# Fitting a minibinder to a DUF3291 domain

How does a small protein grip a surface that is greasy in the middle and charged at the edges? This site on a DUF3291 domain-containing protein combines a largely nonpolar helix, neighbouring strands and a rim bearing arginines. A 92-residue minibinder has to cover the nonpolar parts without stranding polar groups.

Target: MPTAVRFAPWKPGPAGRPADGDGEVVVSVTEFTPHRPWAAACVHVAGLALRRTWQDVDGAIGLWLWTTTDLPRPRSGSVSVWRDEKDLLGFVTRPDHRRVVRAYRHRGAMRSTAWRTGHFDPDATQETARPLLTGRTPWPRPAGTRP

Starting binder: VDDLDFFNSPAFRALVRLFERFDDDDDDDETAIPLLRLYLKLLAAAFEDDNFSFDDVFRNAGDPNSISSFVFTFILQFLYYILRRRRRRRRR

A model of the two together, with the target as the first chain:
Amino acid sequence: MPTAVRFAPWKPGPAGRPADGDGEVVVSVTEFTPHRPWAAACVHVAGLALRRTWQDVDGAIGLWLWTTTDLPRPRSGSVSVWRDEKDLLGFVTRPDHRRVVRAYRHRGAMRSTAWRTGHFDPDATQETARPLLTGRTPWPRPAGTRP
Amino acid sequence: VDDLDFFNSPAFRALVRLFERFDDDDDDDETAIPLLRLYLKLLAAAFEDDNFSFDDVFRNAGDPNSISSFVFTFILQFLYYILRRRRRRRRR
């Protein structure tokens, strides 16, 4: 059975969509794959809590949470949109973010990828991400791992 | 201060401990109800807005564009995990 993906509604961040002339945004996709079903439930709560305060994340344009609908170990994560790479990096290097990653990296697999796009369209962004989330497209390899 | 400190809260740590006990323990009935109660409480605390209601989650479960429908998916996945695991253990 093909894996279906559900998105939560868009949650705007504090950065506005780019004005004309600077149009490029950064899209970041993250995935957590739980080792055990209960780890998925923990990450679900964590994701909703993050979404609740997304307005406090400097440089964030917005966010969708996503989950697969399969059982018993749904994969989940986020699709976030950023003013630039510096703001994304600022978020991922926050001490509180790193504490969460350290707390849960042994409870499942985490992976992420990011790209730039000069035209941000929410529907197109979701459809570009969907093949990654459903497993139809492989995730890019980390830099420096080429044979 | 923000959502990421939520992961270190006493309530969230209690949830993790109950999950670990439930996952390993053959006598799941004594753990399942407290676990469900705590999970729903933490979902409510993490859910956006002052007017969170599980009645609204269930009422709006059919609207794929609502946050309520998204949360309903999580609740169903959690219930499936609890009920499926208990049934498999009981059959043995």
């Amino acid at each position: 059975m093909p894996t279906a993906v559900r998105f939560a509604p868009w949650k705007p961040g504090p950065a506005g969509r780019p004005a004309d002339g600077d149009g490029e945004v950064v899209v970041s996709v993250t995935e957590f794959t739980p080792h055990r079903p209960w780890a998925a439930a923990c990450v679900h709560v964590a994701g909703l809590a993050l979404r609740r305060t997304w307005q406090d994340v400097d440089g964030a344009i917005g966010l969708w949470l996503w989950t697969t609908t399969d059982l018993p170990r749904p994969r989940s994560g986020s699709v976030s949109v950023w003013r630039d790479e510096k703001d994304l990096l600022g978020f991922v290097t926050r001490p509180d973010h790193r504490r969460v990653v350290r707390a849960y990296r042994h409870r499942g697999a985490m992976r992420s990828t990011a790209w730039r796009t000069g035209h941000f369209d929410p529907d197109a962004t979701q459809e570009t991400a969907r093949p990654l989330l459903t497993g139809r497209t492989p995730w890019p390899r980390p830099a420096g791992t080429r044979p | 201060v923000d959502d990421l400190d939520f992961f270190n809260s006493p309530a969230f740590r209690a949830l993790v401990r109950l999950f670990e006990r439930f996952d390993d323990d053959d006598d799941d009935d004594e753990t399942a109800i407290p676990l469900l109660r705590l999970y729903l409480k933490l979902l409510a605390a993490a859910f956006e807005d002052d007017n969170f209601s599980f009645d609204d989650v269930f009422r709006n479960a059919g609207d794929p564009n609502s946050i309520s429908s998204f949360v309903f998916t999580f609740i169903l996945q959690f219930l499936y995990y609890i009920l499926r695991r208990r049934r498999r253990r009981r059959r043995r």

Every structure and outcome here is computed, with no affinity measured. Each mutant is built on the incumbent, the best design so far. Substitutions are always in the binder, and target residues are identified as such.

## Mutant 1

In Asp3Ala + Phe7Met + Leu15Phe + Phe47Ile, the old residues respectively meet target Thr53, target Ala46 and Val100, target Cys42 and, faintly, target Arg52. If these substitutions go ahead, the starting design is predicted to be outperformed.

Ala3 now lies against target Ala49 and Leu50, Met7 adds target Tyr104, Phe15 adds target Ala41, and Ile47 reaches target Leu48. Broader nonpolar coverage probably explains the gain. All four are carried forward.

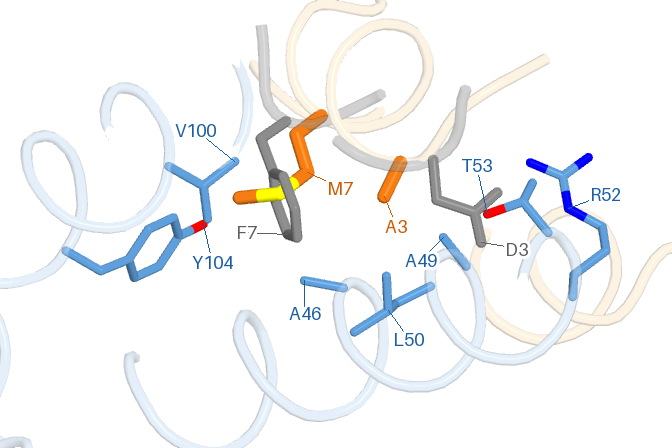
Phe7Met and Asp3Ala near target Ala49, Leu50 and Tyr104, with old side chains gray, new ones orange and target residues blue. Dashes in these pictures mark polar contacts in a single prediction; some don't hold up in repeat predictions, and the text doesn't count them.

## Mutant 2

Phe6Leu + Phe74His + Gln77Pro + Tyr81Trp replaces residues resting on target Val45, Leu48 and Pro37, along with Gln77, which hydrogen-bonds to the backbone of target Thr68. The modelled interface is much less stable.

No reliable binding arrangement emerges. Proline is a natural suspect, since it disrupts helices and cannot make glutamine's hydrogen bond.

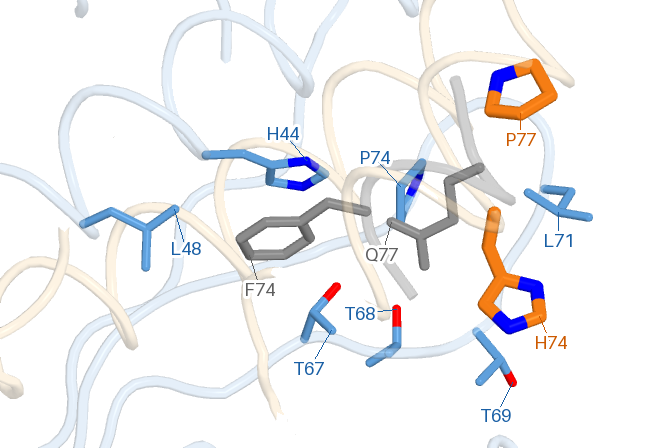
Gln77Pro and Phe74His laid onto the incumbent's pose, near target His44 and Thr68.

## Mutant 3

Ser66Met + Phe70Val + Thr73Gln + Gln77Tyr alters Ser66, which grazes target Pro9, and Phe70, which spreads over target Arg6 to Ala8 and Leu65 to Thr67. Thr73 and Gln77 hydrogen-bond to target Arg6 and Thr68. Carrying these substitutions, the predicted complex appears far less stable.

The binder's placement becomes uncertain. Valine is probably too small for phenylalanine's patch, and both hydrogen bonds are at risk.

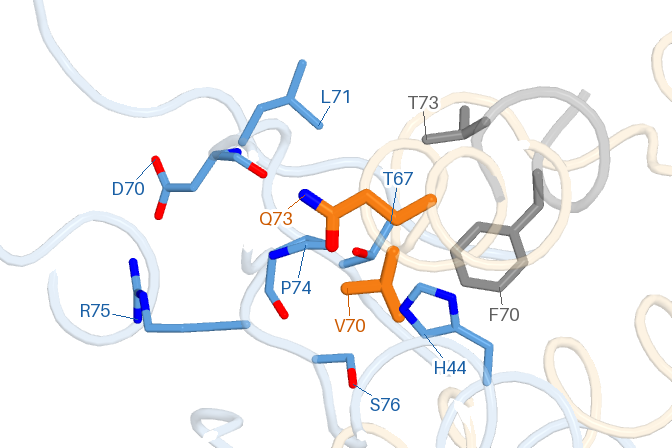
Phe70Val and Thr73Gln laid onto the incumbent's pose, near target His44 and Thr67.

## Mutant 4

In Asp23Trp + Leu43Met + Ile47Val + Ile67Val, Asp23 forms a salt bridge with target Arg36, Leu43 brushes target Val45, and the isoleucines touch target Leu48 and Pro9. The change seems to hurt predicted binding badly.

With no dependable pose, we can only infer a cost from losing the charge pair and shortening both isoleucines.

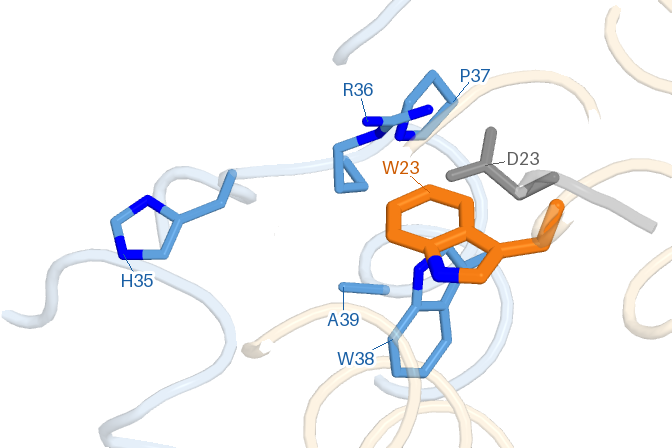
Asp23Trp laid onto the incumbent's pose, beside target Arg36 and Trp38.

## Mutant 5

Asp23Glu + Leu43Arg + Phe70His + Phe78Leu revisits positions facing target Arg36, Val45 and the strands, and changes a ring resting on target Ala41. This mutant looks like a far worse binder in the prediction.

Docking is again unresolved. Glutamate keeps the charge, so its extra length, a charged arginine beside nonpolar surface, or the replaced phenylalanines may be responsible.

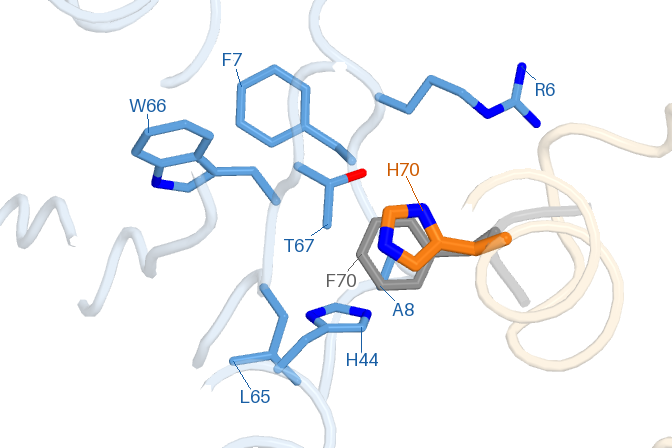
Phe70His near target Phe7, Leu65 and Trp66.

## Mutant 6

Ala3Met + Asp23Met + Asn65Leu + Tyr81Ile changes residues that meet target Leu50, Arg36, Pro9 (lightly) and Pro37, respectively. If it goes ahead, the incumbent is expected to be much the better binder.

No convincing complex forms in the model. Added hydrophobicity is no guarantee of fit, and methionine cannot replace Asp23's salt bridge.

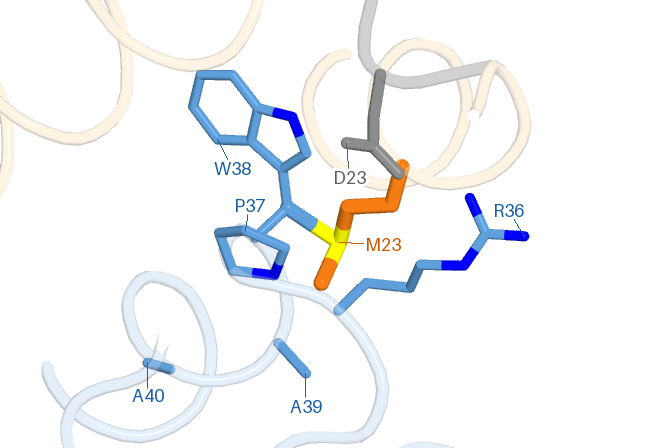
Asp23Met beside target Arg36 and Trp38.

## Mutant 7

In Leu4Phe + Phe15Met + Phe70Gln, Leu4 touches target Asp96, Phe15 covers target Ala41 and Cys42, and Phe70 lies on the target's strands. The computed interface is much less stable.

The pose is undetermined. Every replacement of Phe70 so far accompanies this result, suggesting a need for a broad nonpolar ring, although none is tested alone.

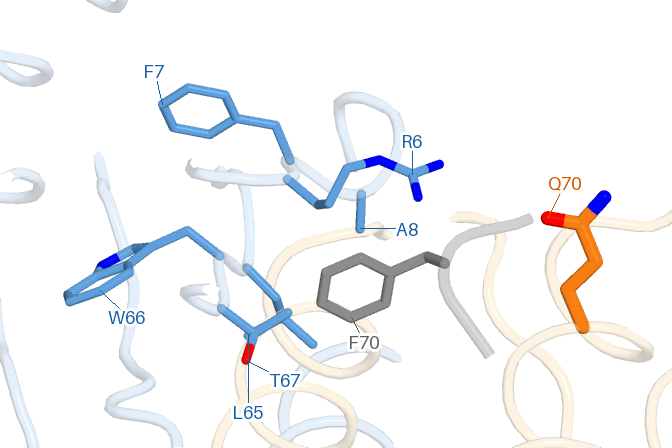
Phe70Gln laid onto the incumbent's pose, near target Phe7, Leu65 and Trp66.

## Mutant 8

Asp2Asn + Phe12Val + Glu20Gln + Gln77Leu replaces residues that respectively skim target Arg52, cover target Cys42 and Val45, touch target Trp38 and bond to target Thr68. Carrying them, the modelled complex appears far less stable.

Its geometry cannot be trusted. Valine probably leaves a gap, while leucine has roughly glutamine's bulk but cannot hydrogen-bond through its side chain.

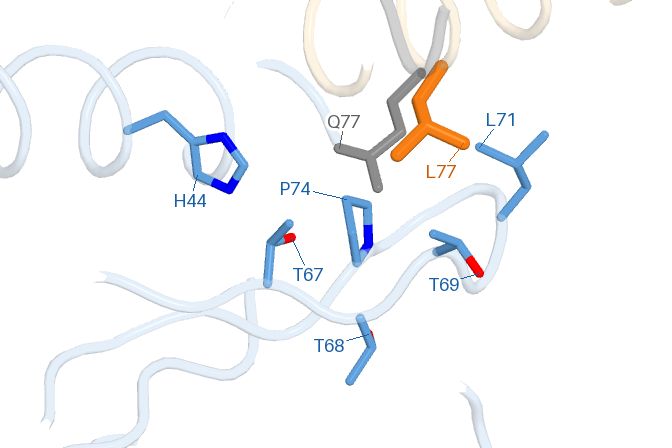
Gln77Leu near target Thr68, Leu71 and Pro74.

## Mutant 9

In Phe19Leu + Tyr39Asp + Phe74Trp + Tyr81Phe, the original rings cover target Trp38, Val45, His44 and Pro37, respectively. The change seems to hurt greatly in the prediction.

No clear pose remains. Aspartate would put a charge against nonpolar target Ala41 and Val45, and Trp74 might crowd its neighbours.

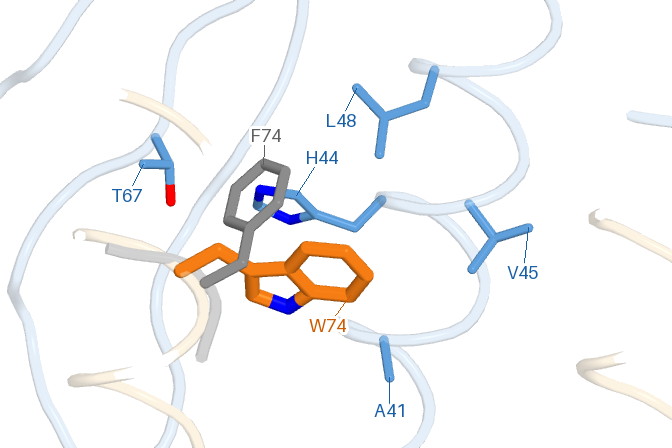
Phe74Trp near target His44, Leu48 and Thr67.

## Mutant 10

Ala46Tyr + Ile67Asp + Phe74Gln + Gln77Thr alters binder Ala46, tucked against target Leu48 and Ala49, plus residues meeting target Pro9, His44 and Thr68. The mutant looks like a much worse binder computationally.

The model cannot place it securely. Tyrosine may overfill alanine's space, and threonine may be too short to reach the target backbone.

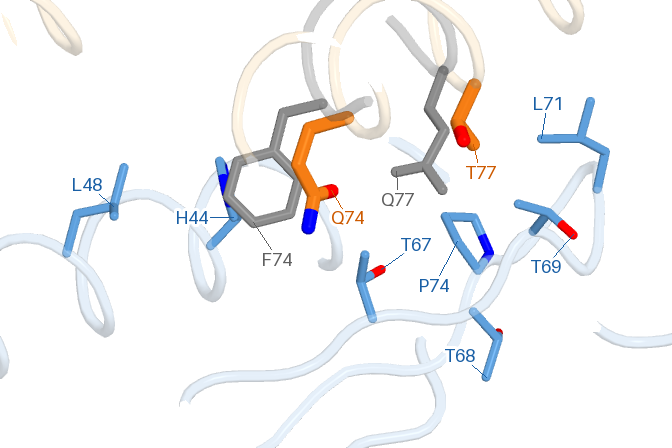
Gln77Thr and Phe74Gln near target His44, Thr67 and Thr68.

## Mutant 11

In Val1Met + Leu43Asn + Tyr81Trp, Val1 has no lasting contact, Leu43 grazes target Val45 and Leu48, and Tyr81 rests on target Pro37. If these go ahead, the incumbent is predicted to be outperformed.

Trp81 extends onto target Ala40, Ala41 and Pro74 and hydrogen-bonds to the backbone of target Pro72. Its larger ring plausibly helps, so it was probably not the obstacle in mutant 2. Met1 gains a backbone hydrogen bond with target Arg52, while Asn43 stays marginal. All three are kept.

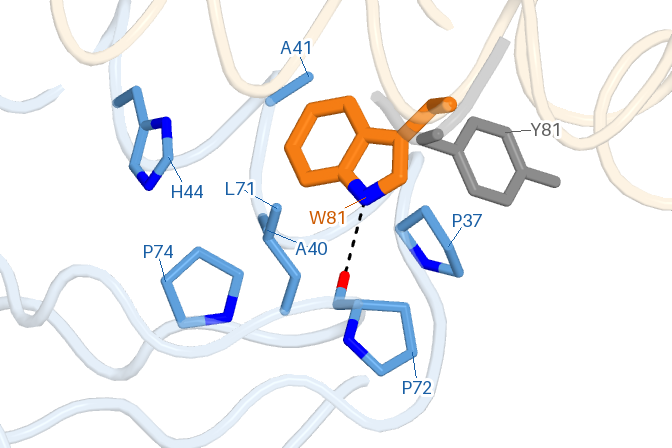
Tyr81Trp among target Pro37, Ala41 and Pro72.

## Mutant 12

Ser69Asp + Phe70Trp + Phe74Glu + Arg84Leu changes a hydrogen-bond partner of target Arg6, the rings on the target's strands and His44, and an arginine skimming target Pro37. The modelled interface is less stable.

Glu74 forms a salt bridge with target Arg6, and Trp70 bonds to that residue's backbone. However, both leave target Leu48, and Asp69 loses serine's hydrogen bond. The new polar contacts apparently do not repay the losses, and the incumbent stays.

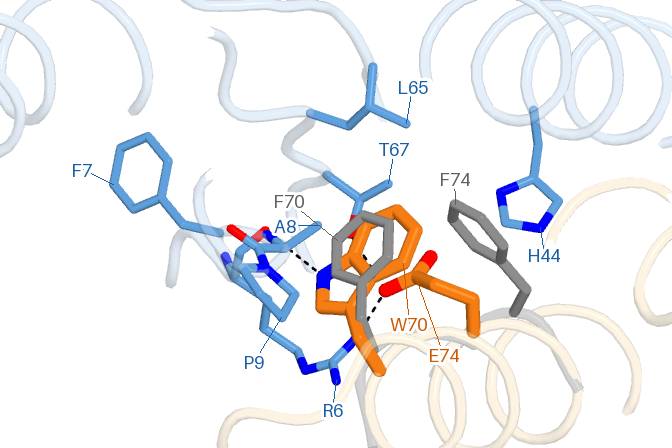
Phe70Trp and Phe74Glu near target Arg6, His44 and Thr67.

## Mutant 13

In Phe19Leu + Glu20Gln + Glu48Gly + Phe74His, the first two residues touch target Trp38, Glu48 pairs with target Arg52, and Phe74 covers target His44, Leu48 and Thr67. Carrying these substitutions, the predicted complex appears more stable.

His74 retains target His44 and Thr67, polar neighbours that may suit it. Binder Asp23 gains a hydrogen bond to target Trp38, and binder Thr73 settles on target Thr67 and Thr69. Yet Leu19 covers less and Gly48 forfeits the salt bridge, so contacts only partly explain the gain. All four are adopted, though three appeared earlier in losing combinations.

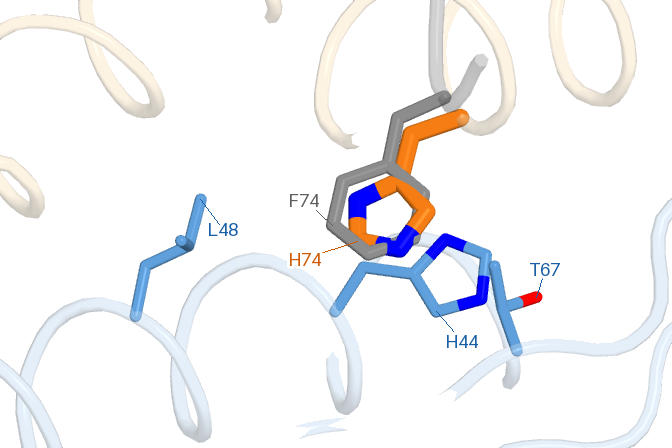
Phe74His beside target His44, Leu48 and Thr67.

## Mutant 14

Phe12Trp + Asn43Asp + Phe70Trp + Arg84Ile replaces rings on target Cys42 and the strands, an asparagine near target Val45, and an arginine without steady contact. The change seems to hurt predicted binding severely.

The tryptophans cover much the same ground, Asp43 stays marginal and Ile84 finds no partner. Binder Ala3, Phe15 and Leu42 each lose packing, perhaps because bulkier rings shift the fit.

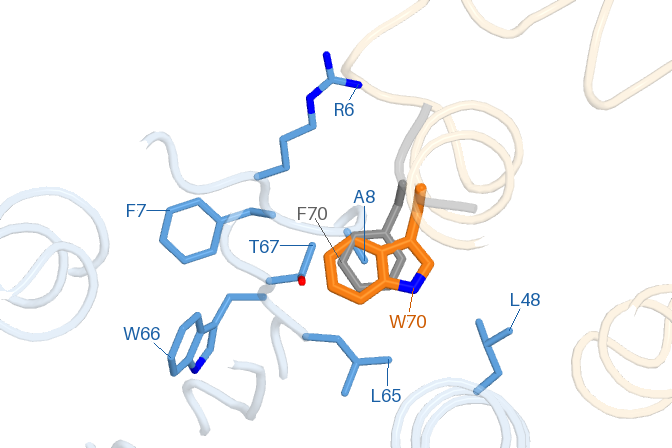
Phe70Trp near target Phe7, Leu65 and Thr67.

## Mutant 15

In Asp2Asn + Val16Gln + Arg84Glu, Asp2 sits near the like charge of target Asp96, Val16 only brushes target Cys42 and Arg107, and Arg84 has no stable partner. The mutant looks like a better binder in the model.

Gln16 lies against target Cys42 and hydrogen-bonds to target Tyr104 and Arg107, while Asn2 removes the charge repulsion. Either could help, and Glu84 makes no steady contact. This becomes the incumbent.

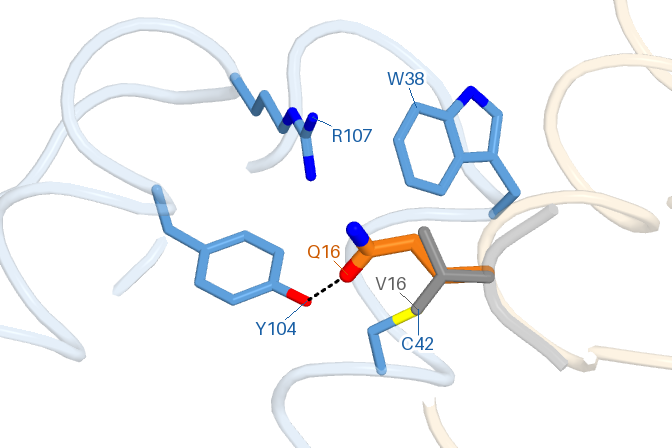
Val16Gln near target Cys42, Tyr104 and Arg107.

## Mutant 16

In Leu4Glu + Asp50Pro + Asp63Asn + Ser69Gly, Leu4 touches target Asp96 and Arg99, both aspartates lie in loops without lasting contact, and Ser69 hydrogen-bonds to target Arg6. If these go ahead, the incumbent is expected to be outperformed.

Glu4 keeps leucine's neighbours, and Gly69 bonds to target Arg6 through backbone. Binder Met7 gains packing and a backbone hydrogen bond with target Arg99, which may help. Pro50 and Asn63 could act only indirectly. All four are retained.

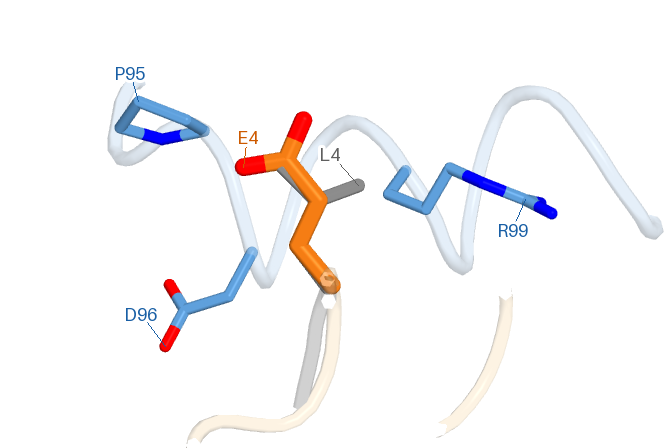
Leu4Glu beside target Asp96 and Arg99.

## Mutant 17

Ala3Leu + Gln20Trp + Tyr39His enlarges residues on target Ala49 and Trp38 and shrinks a ring spanning target Ala41, His44 and Val45. The computed interface is less stable.

Leu3 reaches target Ala46 and Val100, but Trp20 finds nothing new and His39 only skims target Val45. Binder Met7 also leaves target Arg99. These losses probably outweigh a new salt bridge from binder Glu4 to that arginine.

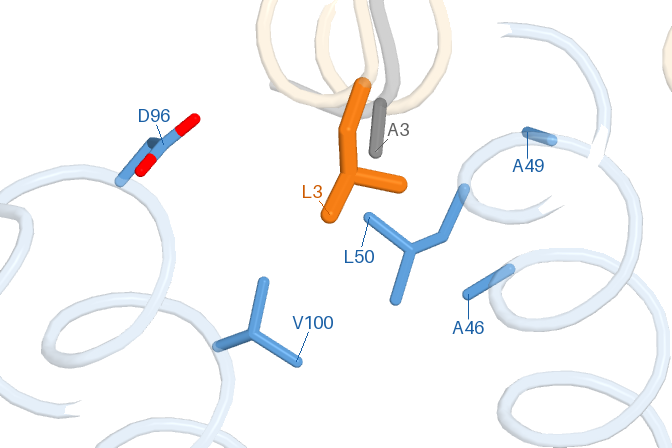
Ala3Leu near target Ala46, Leu50 and Val100.

## Mutant 18

In Glu4Arg + Met7Val + Gln16Arg, Glu4 meets target Asp96 and Arg99, Met7 spans target Ala46, Arg99, Val100 and Tyr104, and Gln16 bonds to target Tyr104. Carrying these substitutions, the modelled complex appears less stable.

Val7 keeps only target Ala46, Arg4 leaves target Arg99, and Arg16 loses the hydrogen bond. Valine probably lacks the reach, and positive charges may suit this arginine-bearing rim poorly.

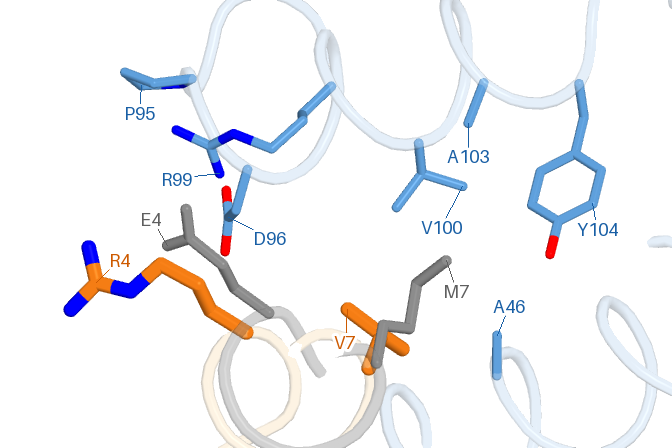
Met7Val and Glu4Arg near target Ala46, Asp96 and Arg99.

## Mutant 19

Ala3Arg + Asn43Leu + Tyr80Leu changes Ala3, on target Ala49 and Leu50, Asn43, by now hydrogen-bonded to target His44, and Tyr80, on target Leu71 and Pro72. The change seems to hurt predicted binding sharply.

Arg3 loses target Ala49, Leu80 loses target Pro72, and Leu43 trades the hydrogen bond for packing. As with Leu3, binder Met7 leaves target Arg99, suggesting that bulk at position 3 displaces the first helix.

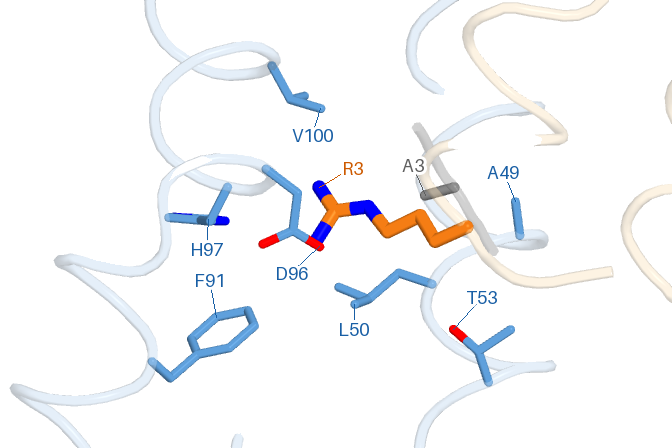
Ala3Arg near target Ala49, Leu50 and Val100.

## What the target wants

The best design is mutant 16, predicted to bind far better than the start.

Final binder: MNAEDFMNSPAFRAFQRLLQRFDDDDDDDETAIPLLRLYLKLNAAAIGDPNFSFDDVFRNAGNPNSISGFVFTHILQFLYWILERRRRRRRR

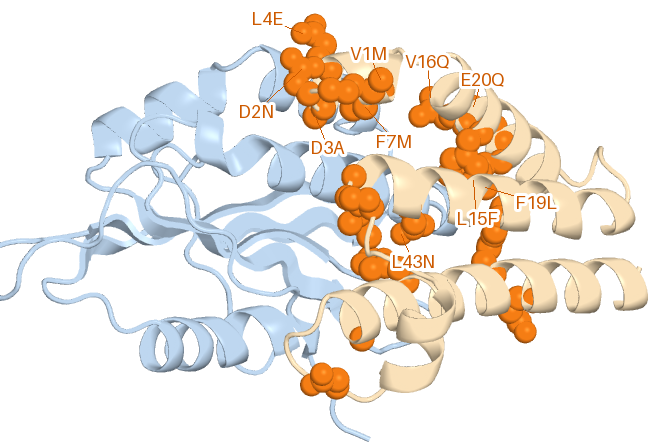
The final complex, with the target pale blue, the binder pale orange and side chains that differ from the start shown as orange spheres.

Because substitutions always come in groups, single-position preferences remain inferences. Along the target's nonpolar helix, the predictions favor a small Ala3, a long, flexible Met7, and aromatic rings at binder positions 6, 12, 15 and 39. They favor Phe70 on the target's strands, and the large rings of Tyr80 and Trp81 beside its prolines.

Polar groups fare best with a partner in reach: binder Asp23 with target Arg36, Gln77 with the backbone of target Thr68, Gln16 with target Tyr104, and Asn43 and His74 with target His44.

The predictions disfavor replacing Asp23, Phe70 or Gln77, resizing Phe12, enlarging Ala3, shortening Met7 or Tyr39, and adding arginine near the target's own. An extra salt bridge does not reliably compensate for lost packing.